The target is a bacterial bifunctional deaminase-reductase C-terminal domain-containing protein from Actinomycetes.

Target sequence: MARIIVAQFITLDGVVEDPDGSGGTPFGGWCFRHGPEAIAGDKFHYGPILETGVFLFGRRTWEAFAAMWPARDETDPFAHALNRADKAVVTAGEVDLARWQNTRQVATDPIGWARDAAAERDVVVIGSGSVVDAFVRAGAVDEYRLRVFPTATGTGRRLFPDGADLDLVSVEQVGPTSLVIATPSVVRGR

Starting minibinder sequence: GDPGEEAFRPLATFVLYLFAFGGPDPKYKKELYELKNDAMSKATDPKLKAKIQEYHDIALDWINKQ

Backbone model:
């Protein structure tokens, strides 16, 4: 059975908001505090999912990627893989799908769409924060891949604002961070 | 808001994804410079100018580590 996967940079105190500072928050940019080694490489162990999965984006994240990666197709192996990957953008508004190849629009019910797709292939929910939050609140996430940074911002939007219990699948220190792979606990209610 | 803040967002996103997915490659220097210069030319707040410079510098250091 394929999975709905959320992949997120996260602080020790559970904050997922504004890791790169582009959101303009006073606490943003926290993902850069531990040097580039904290960010470099395949941080979520996607591996074959880049070839076989479907990548689901909120509108803001999709537009940022669409402005960046298509022009690098022939010169960057990551751009080549991501440009060819099957993608979906969550928005009810107008979007120019020609800006980024292999993208379809999901105008309504992104959770239902993702559950249908997950019957056959892994679905990776990349962002934006509102899309991730909707999946978490609906109990629609099968697996979390969390890159945990050794910082606490003390404020900001948390991944689990209402609490959660998780079962650990693996924990691996990667440079100054940890990659935590975990699944929702079946025993604990919501 | 500040037009520099709007121009900063693509620079910040570029740096994050360069480190997460792109890897260090000198061919990214041109785009880094263009994004930095665009944001710098539009920024008026000294704190924002310093942040733009910081993001450029950490990305350039990464690119040059080859």
């Amino acid at each position: 059975m394929a999975r709905i996967i959320v992949a997120q940079f996260i602080t020790l105190d559970g904050v997922v908001e504004d890791p790169d500072g582009s959101g303009g928050t006073p606490f943003g940019g926290w993902c850069f505090r531990h040097g580039p080694e904290a960010i470099a490489g395949d941080k979520f162990h996607y591996g074959p999912i880049l070839e076989t999965g479907v990548f689901l984006f909120g509108r803001r994240t999709w537009e940022a990627f669409a402005a960046m990666w298509p022009a690098r197709d022939e010169t960057d192996p990551f751009a080549h893989a991501l440009n060819r990957a099957d993608k979906a953008v969550v928005t009810a508004g107008e979007v120019d799908l020609a800006r980024w190849q292999n993208t379809r629009q999901v105008a309504t019910d992104p959770i239902g769409w993702a559950r249908d797709a997950a019957a056959e292939r892994d679905v990776v929910v990349i962002g934006s924060g509102s899309v991730v939050d909707a999946f978490v609140r609906a109990g629609a996430v099968d697996e979390y891949r969390l890159r945990v940074f050794p910082t606490a911002t003390g404020t900001g939007r948390r991944l689990f604002p209402d609490g959660a219990d998780l079962d650990l699948v693996s924990v691996e220190q990667v440079g100054p961070t940890s990659l935590v792979i975990a699944t929702p606990s079946v025993v604990r209610g919501r | 808001g500040d037009p520099g803040e709007e121009a900063f967002r693509p620079l910040a996103t570029f740096v994050l994804y360069l480190f997460a997915f792109g890897g260090p490659d000198p061919k990214y220097k041109k785009e880094l410079y263009e994004l930095k210069n665009d944001a710098m030319s539009k920024a008026t707040d000294p704190k924002l100018k310093a942040k733009i410079q910081e993001y450029h510098d950490i990305a350039l250091d990464w690119i040059n580590k080859q």

All structures and effects on binding described here are computed, with none measured in an experiment.

## Design 1: p.Ile58Met

Ile58, in the binder's third helix, rests against the target's Phe32. With methionine in its place, the design ranks better than the start and becomes the reference, the running best on which further edits are made. Met58 meets the same ring, and its longer, unbranched side chain may fit the aromatic surface more easily.

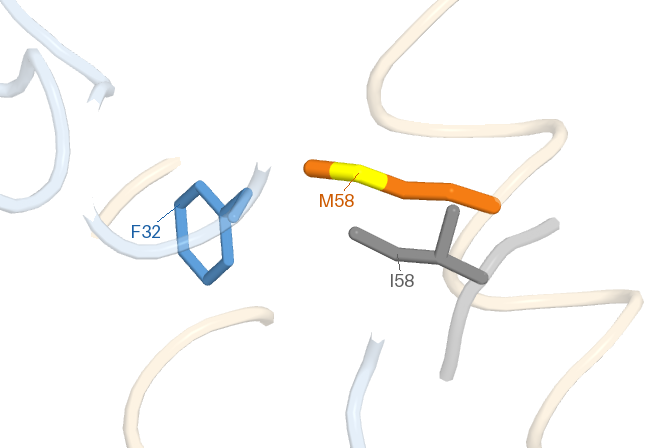
The p.Ile58Met edit, with the old side chain in gray, the new one in orange and target Phe32 in blue. These views use one predicted model apiece and draw its polar contacts as dashes; the text follows the consensus of the predictions, so the two can differ.

## Design 2: p.Leu16Asn

In the binder's first helix, Leu16 lies against target Asp20, Phe32 and Ile39. Asparagine here ranks worse, so leucine stays. Asn16 retains Phe32 and hydrogen-bonds to target Lys43, but leaves Asp20 and Ile39. Although new contacts appear elsewhere, they seem not to repay the cost of putting a polar amide in a largely hydrophobic site.

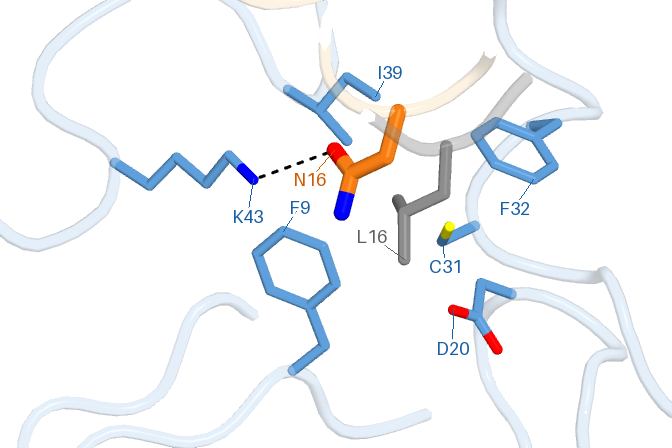
The p.Leu16Asn edit among target residues including Asp20, Phe32, Ile39 and Lys43.

## Design 3: p.Leu16Phe

The same binder leucine, in contact with target Asp20, Phe32 and Ile39, now becomes phenylalanine. The design ranks about the same and is not kept. The ring reaches target Phe9, Cys31, Phe32 and Ile39, suggesting that the site accepts a larger hydrophobic group without rewarding the extra bulk.

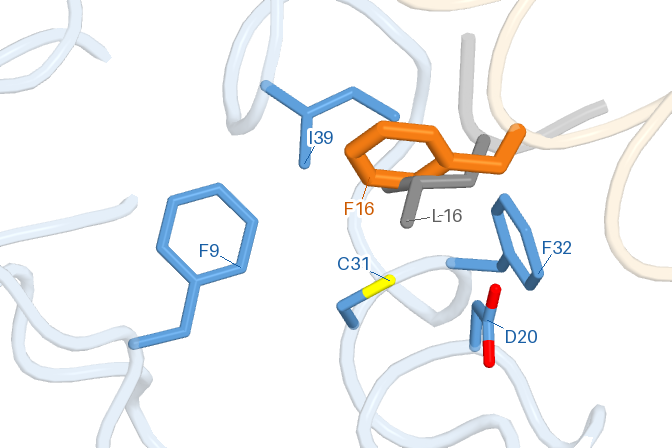
The p.Leu16Phe edit with target Phe9, Asp20, Cys31, Phe32 and Ile39.

## Design 4: p.Lys65Met

Lys65, near the end of the binder's third helix, has no lasting contact with the target. Methionine leaves the ranking essentially unchanged, and the reference stands. Met65 finds no partner either, which probably explains the result, although binder Phe19 picks up a contact with target Gly35.

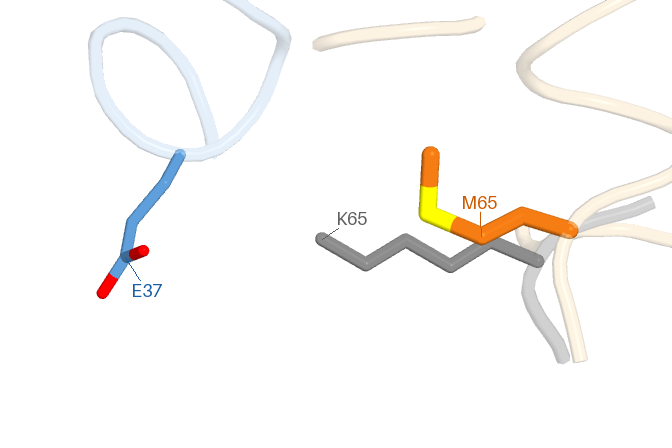
The p.Lys65Met edit, shown with target Glu37.

## Design 5: p.Ala43Thr

Ala43 sits in a binder loop and does not engage the target. The threonine version ranks level with the reference and is set aside. Thr43 is likewise away from the interface, and a contact that appears between binder Phe14 and target Met68 brings no evident benefit.

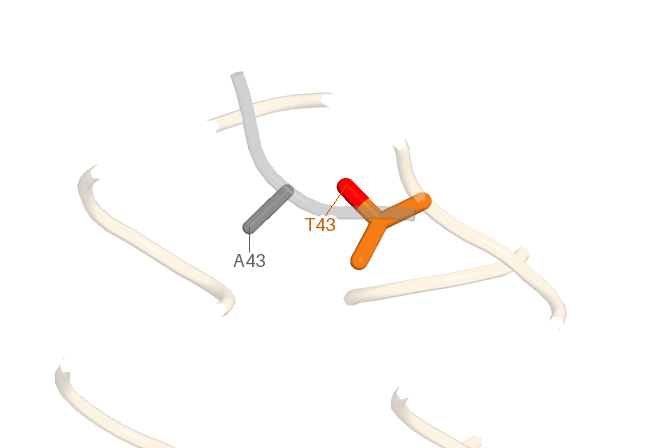
The p.Ala43Thr edit, with no target residue near enough to be drawn.

## Design 6: p.Tyr28His

From the binder's second helix, Tyr28 both leans on target Arg72 and hydrogen-bonds to it. Histidine ranks about the same, and tyrosine is retained. The smaller ring only grazes Arg72, so the tyrosine's hydrogen bond may contribute little. Polar groups at a surface can often bond to water just as well.

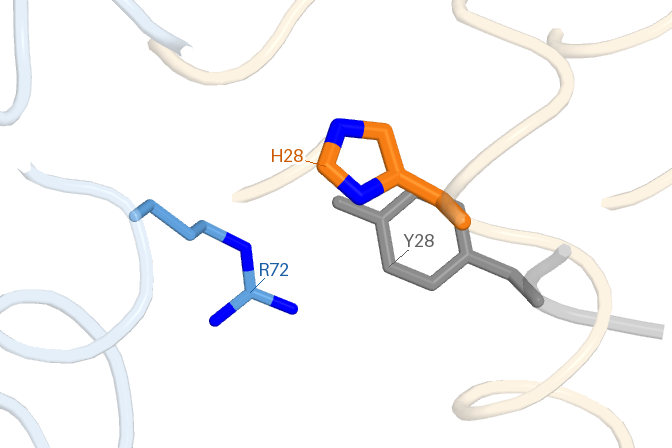
The p.Tyr28His edit beside target Arg72.

## Design 7: p.Phe14Trp

Phe14, in the binder's first helix, makes no consistent target contact in the reference. Tryptophan ranks better and is carried forward. Trp14 reaches target Met68, plausibly because its larger ring system spans a gap. Binder Thr13 also gains a hydrogen bond to target Asp20, while binder Arg9 loses its bond to the backbone of target Ser22, so the benefit may extend beyond the ring itself.

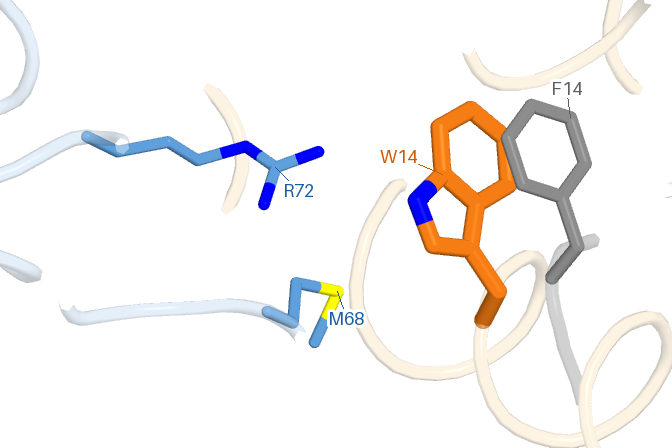
The p.Phe14Trp edit with target Met68 and Arg72.

## Design 8: p.Tyr55Arg

Tyr55, in the binder's third helix, lies against target Asp20 and Phe32 and hydrogen-bonds to the Asp20 backbone. Changing it to arginine gives a design that ranks worse and is dropped. Arg55 preserves that bond and the Phe32 contact, and binder Arg9 regains its bond to target Ser22, but the packing against Asp20 disappears. The rigid aromatic ring probably fills this space better than a flexible, charged chain.

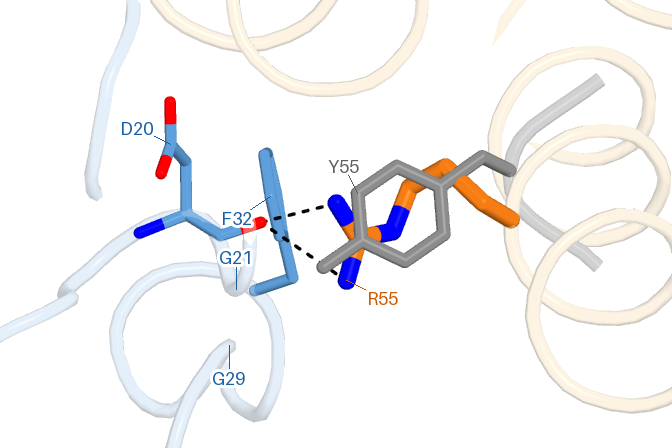
The p.Tyr55Arg edit with target Asp20, Gly21, Gly29 and Phe32.

## Design 9: p.Tyr17Leu

Tyr17 projects from the binder's first helix onto target Phe65, Met68 and Trp69. With leucine, the design ranks much as the reference does and does not replace it. Leu17 keeps Phe65 and Met68 and trades Trp69 for target Ala64. Elsewhere, binder Phe21 meets target Lys43, and binder Ala20 loses its backbone bond to target Gly41. An aromatic ring appears dispensable at position 17.

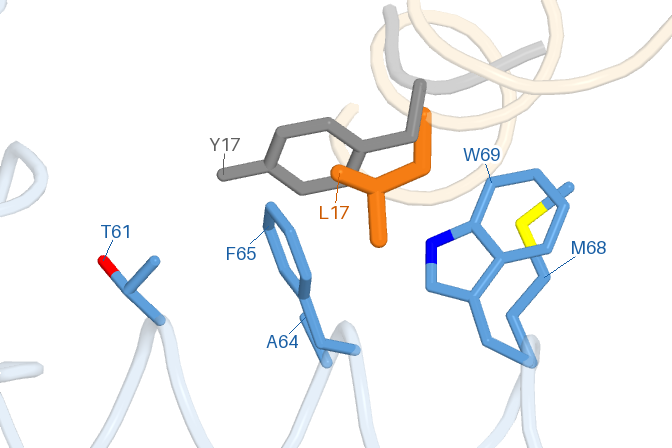
The p.Tyr17Leu edit with target Thr61, Ala64, Phe65, Met68 and Trp69.

## Design 10: p.Tyr17Gln

Binder Tyr17, still resting on target Phe65, Met68 and Trp69, is next changed to glutamine. This design ranks better and becomes the reference. Gln17 keeps those neighbours while hydrogen-bonding to Trp69 and to the backbone of target Ala64, and binder Arg9 recovers its bond to the target's Ser22 backbone. An amide can both donate and accept hydrogen bonds, which likely suits the polar atoms within this otherwise hydrophobic patch.

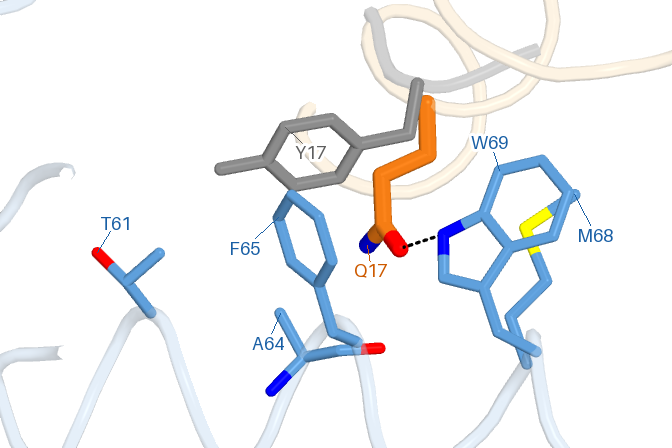
The p.Tyr17Gln edit with target Thr61, Ala64, Phe65, Met68 and Trp69.

## Design 11: p.Lys27Leu

Lys27, in the binder's second helix, just brushes target Ala71. Leucine ranks better, and the edit joins the reference. Leu27 itself only skims target Arg72, but binder Leu18 and Tyr28 now settle against target Met68, while binder Gln17 loses its packing against target Trp69. Removing a positive charge near Arg72 may help, as may the rearranged neighbours; the leucine's own contacts explain little.

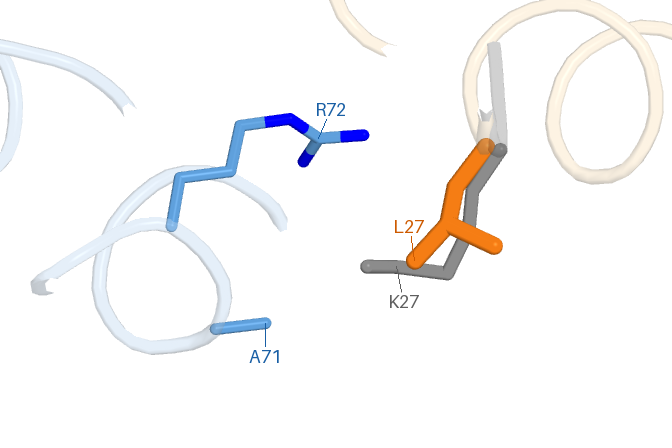
The p.Lys27Leu edit near target Ala71 and Arg72.

## Design 12: p.Ala12Arg

Ala12, in the binder's first helix, sits against target Ser22. The arginine design ranks far worse and is discarded. Arg12 lies on target Asp20 and Gly21 instead. Binder Tyr55 loses its bond to the Asp20 backbone, and binder Thr13 leaves target Ala64. Despite new hydrogen bonds from binder Thr13 and Asp25 to target Ser22 and Thr75, respectively, the long side chain seems to crowd a closely fitted spot.

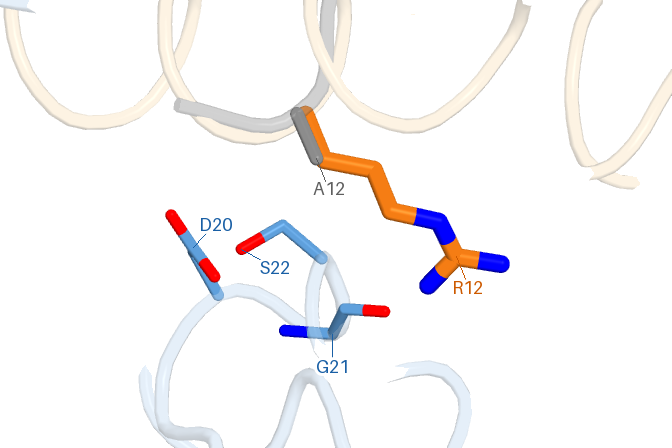
The p.Ala12Arg edit with target Asp20, Gly21 and Ser22.

## Design 13: p.Gly22Pro

Gly22, in the loop after the binder's first helix, makes glancing contact with target Trp69 and Asp76. Proline ranks far worse, so glycine remains. Pro22 still grazes Asp76, but the backbone bond from binder Gly23 to that residue is gone. Binder Phe21 also leaves target Phe65, though binder Gln17 regains its packing against Trp69. Proline's ring restricts the backbone and probably prevents a turn that glycine allows.

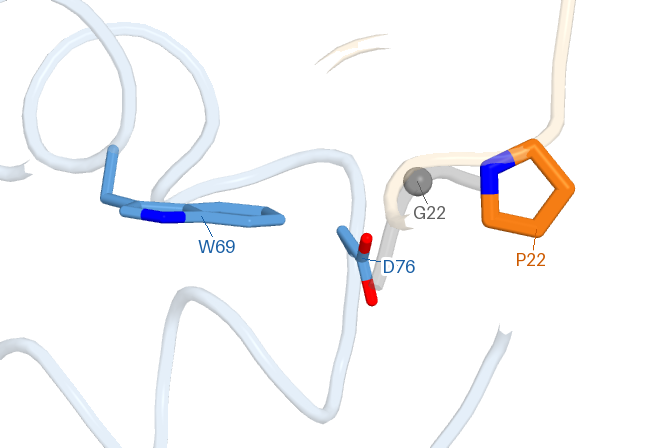
The p.Gly22Pro edit with target Trp69 and Asp76.

## Design 14: p.Leu18Arg

Leu18, in the binder's first helix, contacts target Met68. With arginine there, the design ranks far worse and is not adopted. Arg18 lies against target Arg72, bringing positive charges together. Binder Trp14 loses Met68, and binder Thr13 and Gln17 lose their hold on target Ala64. Repulsion and disturbed packing likely outweigh the contacts that binder Trp62 gains with target Phe32 and Gly35.

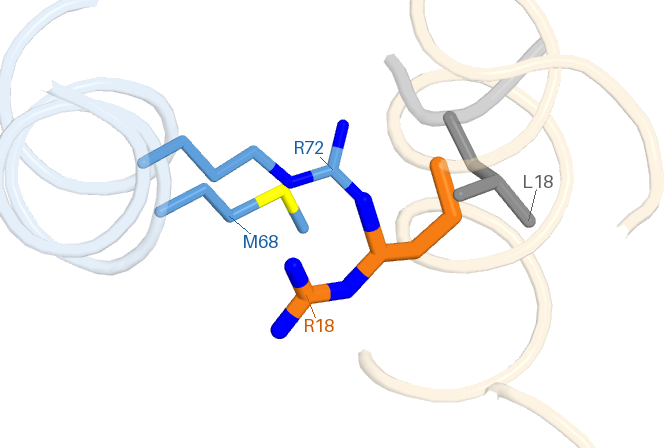
The p.Leu18Arg edit with target Met68 and Arg72.

## Design 15: p.Ala50Glu

Ala50, in the binder's third helix, lies clear of the target. Glutamate makes no appreciable difference to the ranking, and the reference is unchanged. Glu50 also has no target partner, so its charge is presumably too remote to matter.

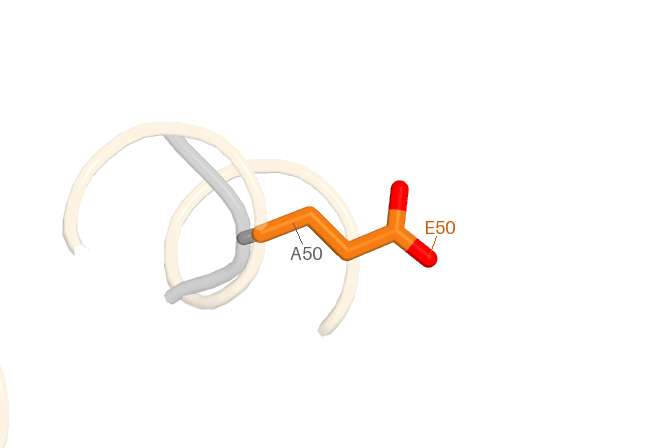
The p.Ala50Glu edit, with no target residue within drawing distance.

## Design 16: p.Thr13Pro

Thr13, in the binder's first helix, hydrogen-bonds to target Asp20 and touches target Ala64. The proline design ranks far worse and is rejected. Its position on the target cannot be modelled reliably, so no new contacts can be assigned. Proline lacks both threonine's hydroxyl and the backbone NH that a helix uses, and may distort this central helix.

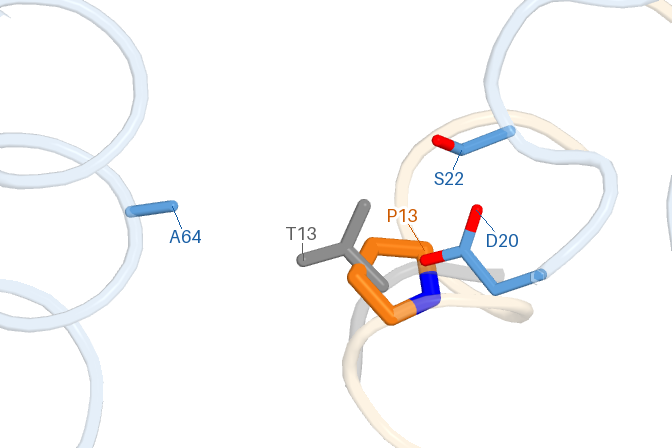
The p.Thr13Pro edit with target Asp20, Ser22 and Ala64.

## Design 17: p.Asp25Glu

Asp25, in the loop before the binder's second helix, rests against target Arg72 and forms a salt bridge with it. Glutamate ranks worse and is not carried forward. Glu25 still touches Arg72 but forms no salt bridge, and binder Tyr28 loses target Met68. Since the charge is unchanged, the extra methylene group probably misplaces the carboxylate.

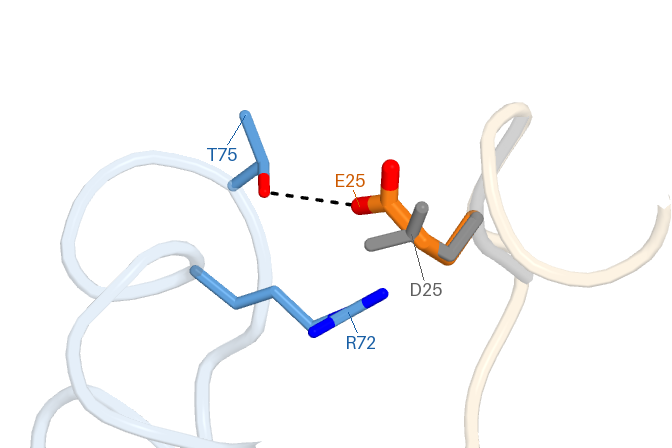
The p.Asp25Glu edit with target Arg72 and Thr75.

## Design 18: p.Asp25Asn

Binder Asp25, paired with target Arg72, is now replaced by asparagine. This too ranks worse, leaving aspartate in place. Asn25 gives up Arg72 and hydrogen-bonds to target Thr75. Taken with the glutamate result, this suggests that the position needs both a negative charge and a short reach.

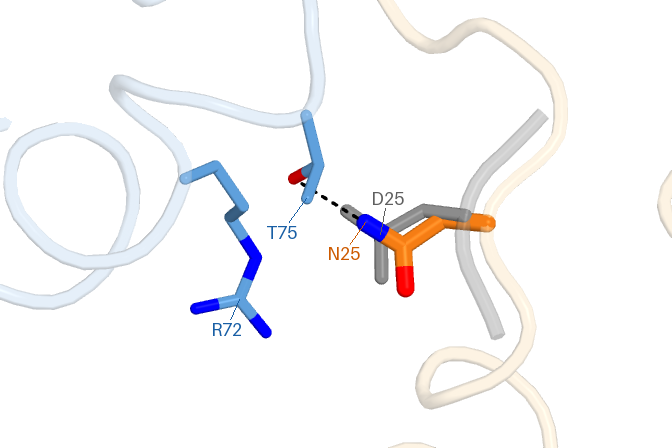
The p.Asp25Asn edit with target Arg72 and Thr75.

## The final reference

Design 11 is the best overall. It carries p.Phe14Trp, p.Tyr17Gln, p.Lys27Leu and p.Ile58Met, ranks far better than the start, and has a confidently predicted interface.

Final sequence: GDPGEEAFRPLATWVLQLFAFGGPDPLYKKELYELKNDAMSKATDPKLKAKIQEYHDMALDWINKQ

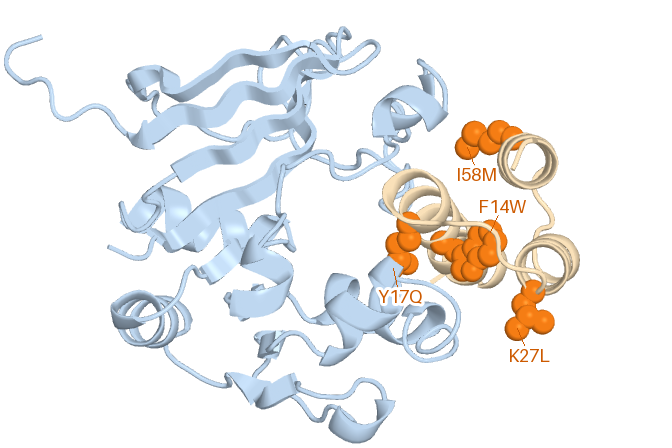
The final complex, with the target in pale blue, the binder in pale orange and the side chains that differ from the start as orange spheres.

## What this target wants

The predictions favor a binder whose first helix covers two hydrophobic patches. Around target Phe32, Pro36 and Ile39 sit binder Val15, Leu16 and Phe19, supported by Tyr55, Met58 and Trp62 from the third helix. Leucine or phenylalanine suits position 16, tyrosine is preferred to arginine at 55, and methionine to isoleucine at 58. Around target Phe65, Met68 and Trp69, the favored binder residues are a large aromatic at 14, leucine at 18 and a hydrogen-bonding glutamine at 17, alongside Phe21. The roles of binder positions 15, 19, 21 and 62 rest on modelled contacts alone, since none is edited.

Polar contacts border these patches. Binder Thr13 and Tyr55 bond to target Asp20, the backbone of binder Gly23 bonds to target Asp76, and binder Asp25 and Glu31 pair with target Arg72. Near that arginine, the predictions prefer aspartate at binder position 25 and leucine over lysine at 27. The edits tried at binder positions 28, 43, 50 and 65 matter little.

For predicted binding, the binder changes to avoid are a bulky residue at 12, a small polar one at 16, a positive charge at 18, a longer or neutral side chain at 25, and proline in the helix at 13 or the turn at 22.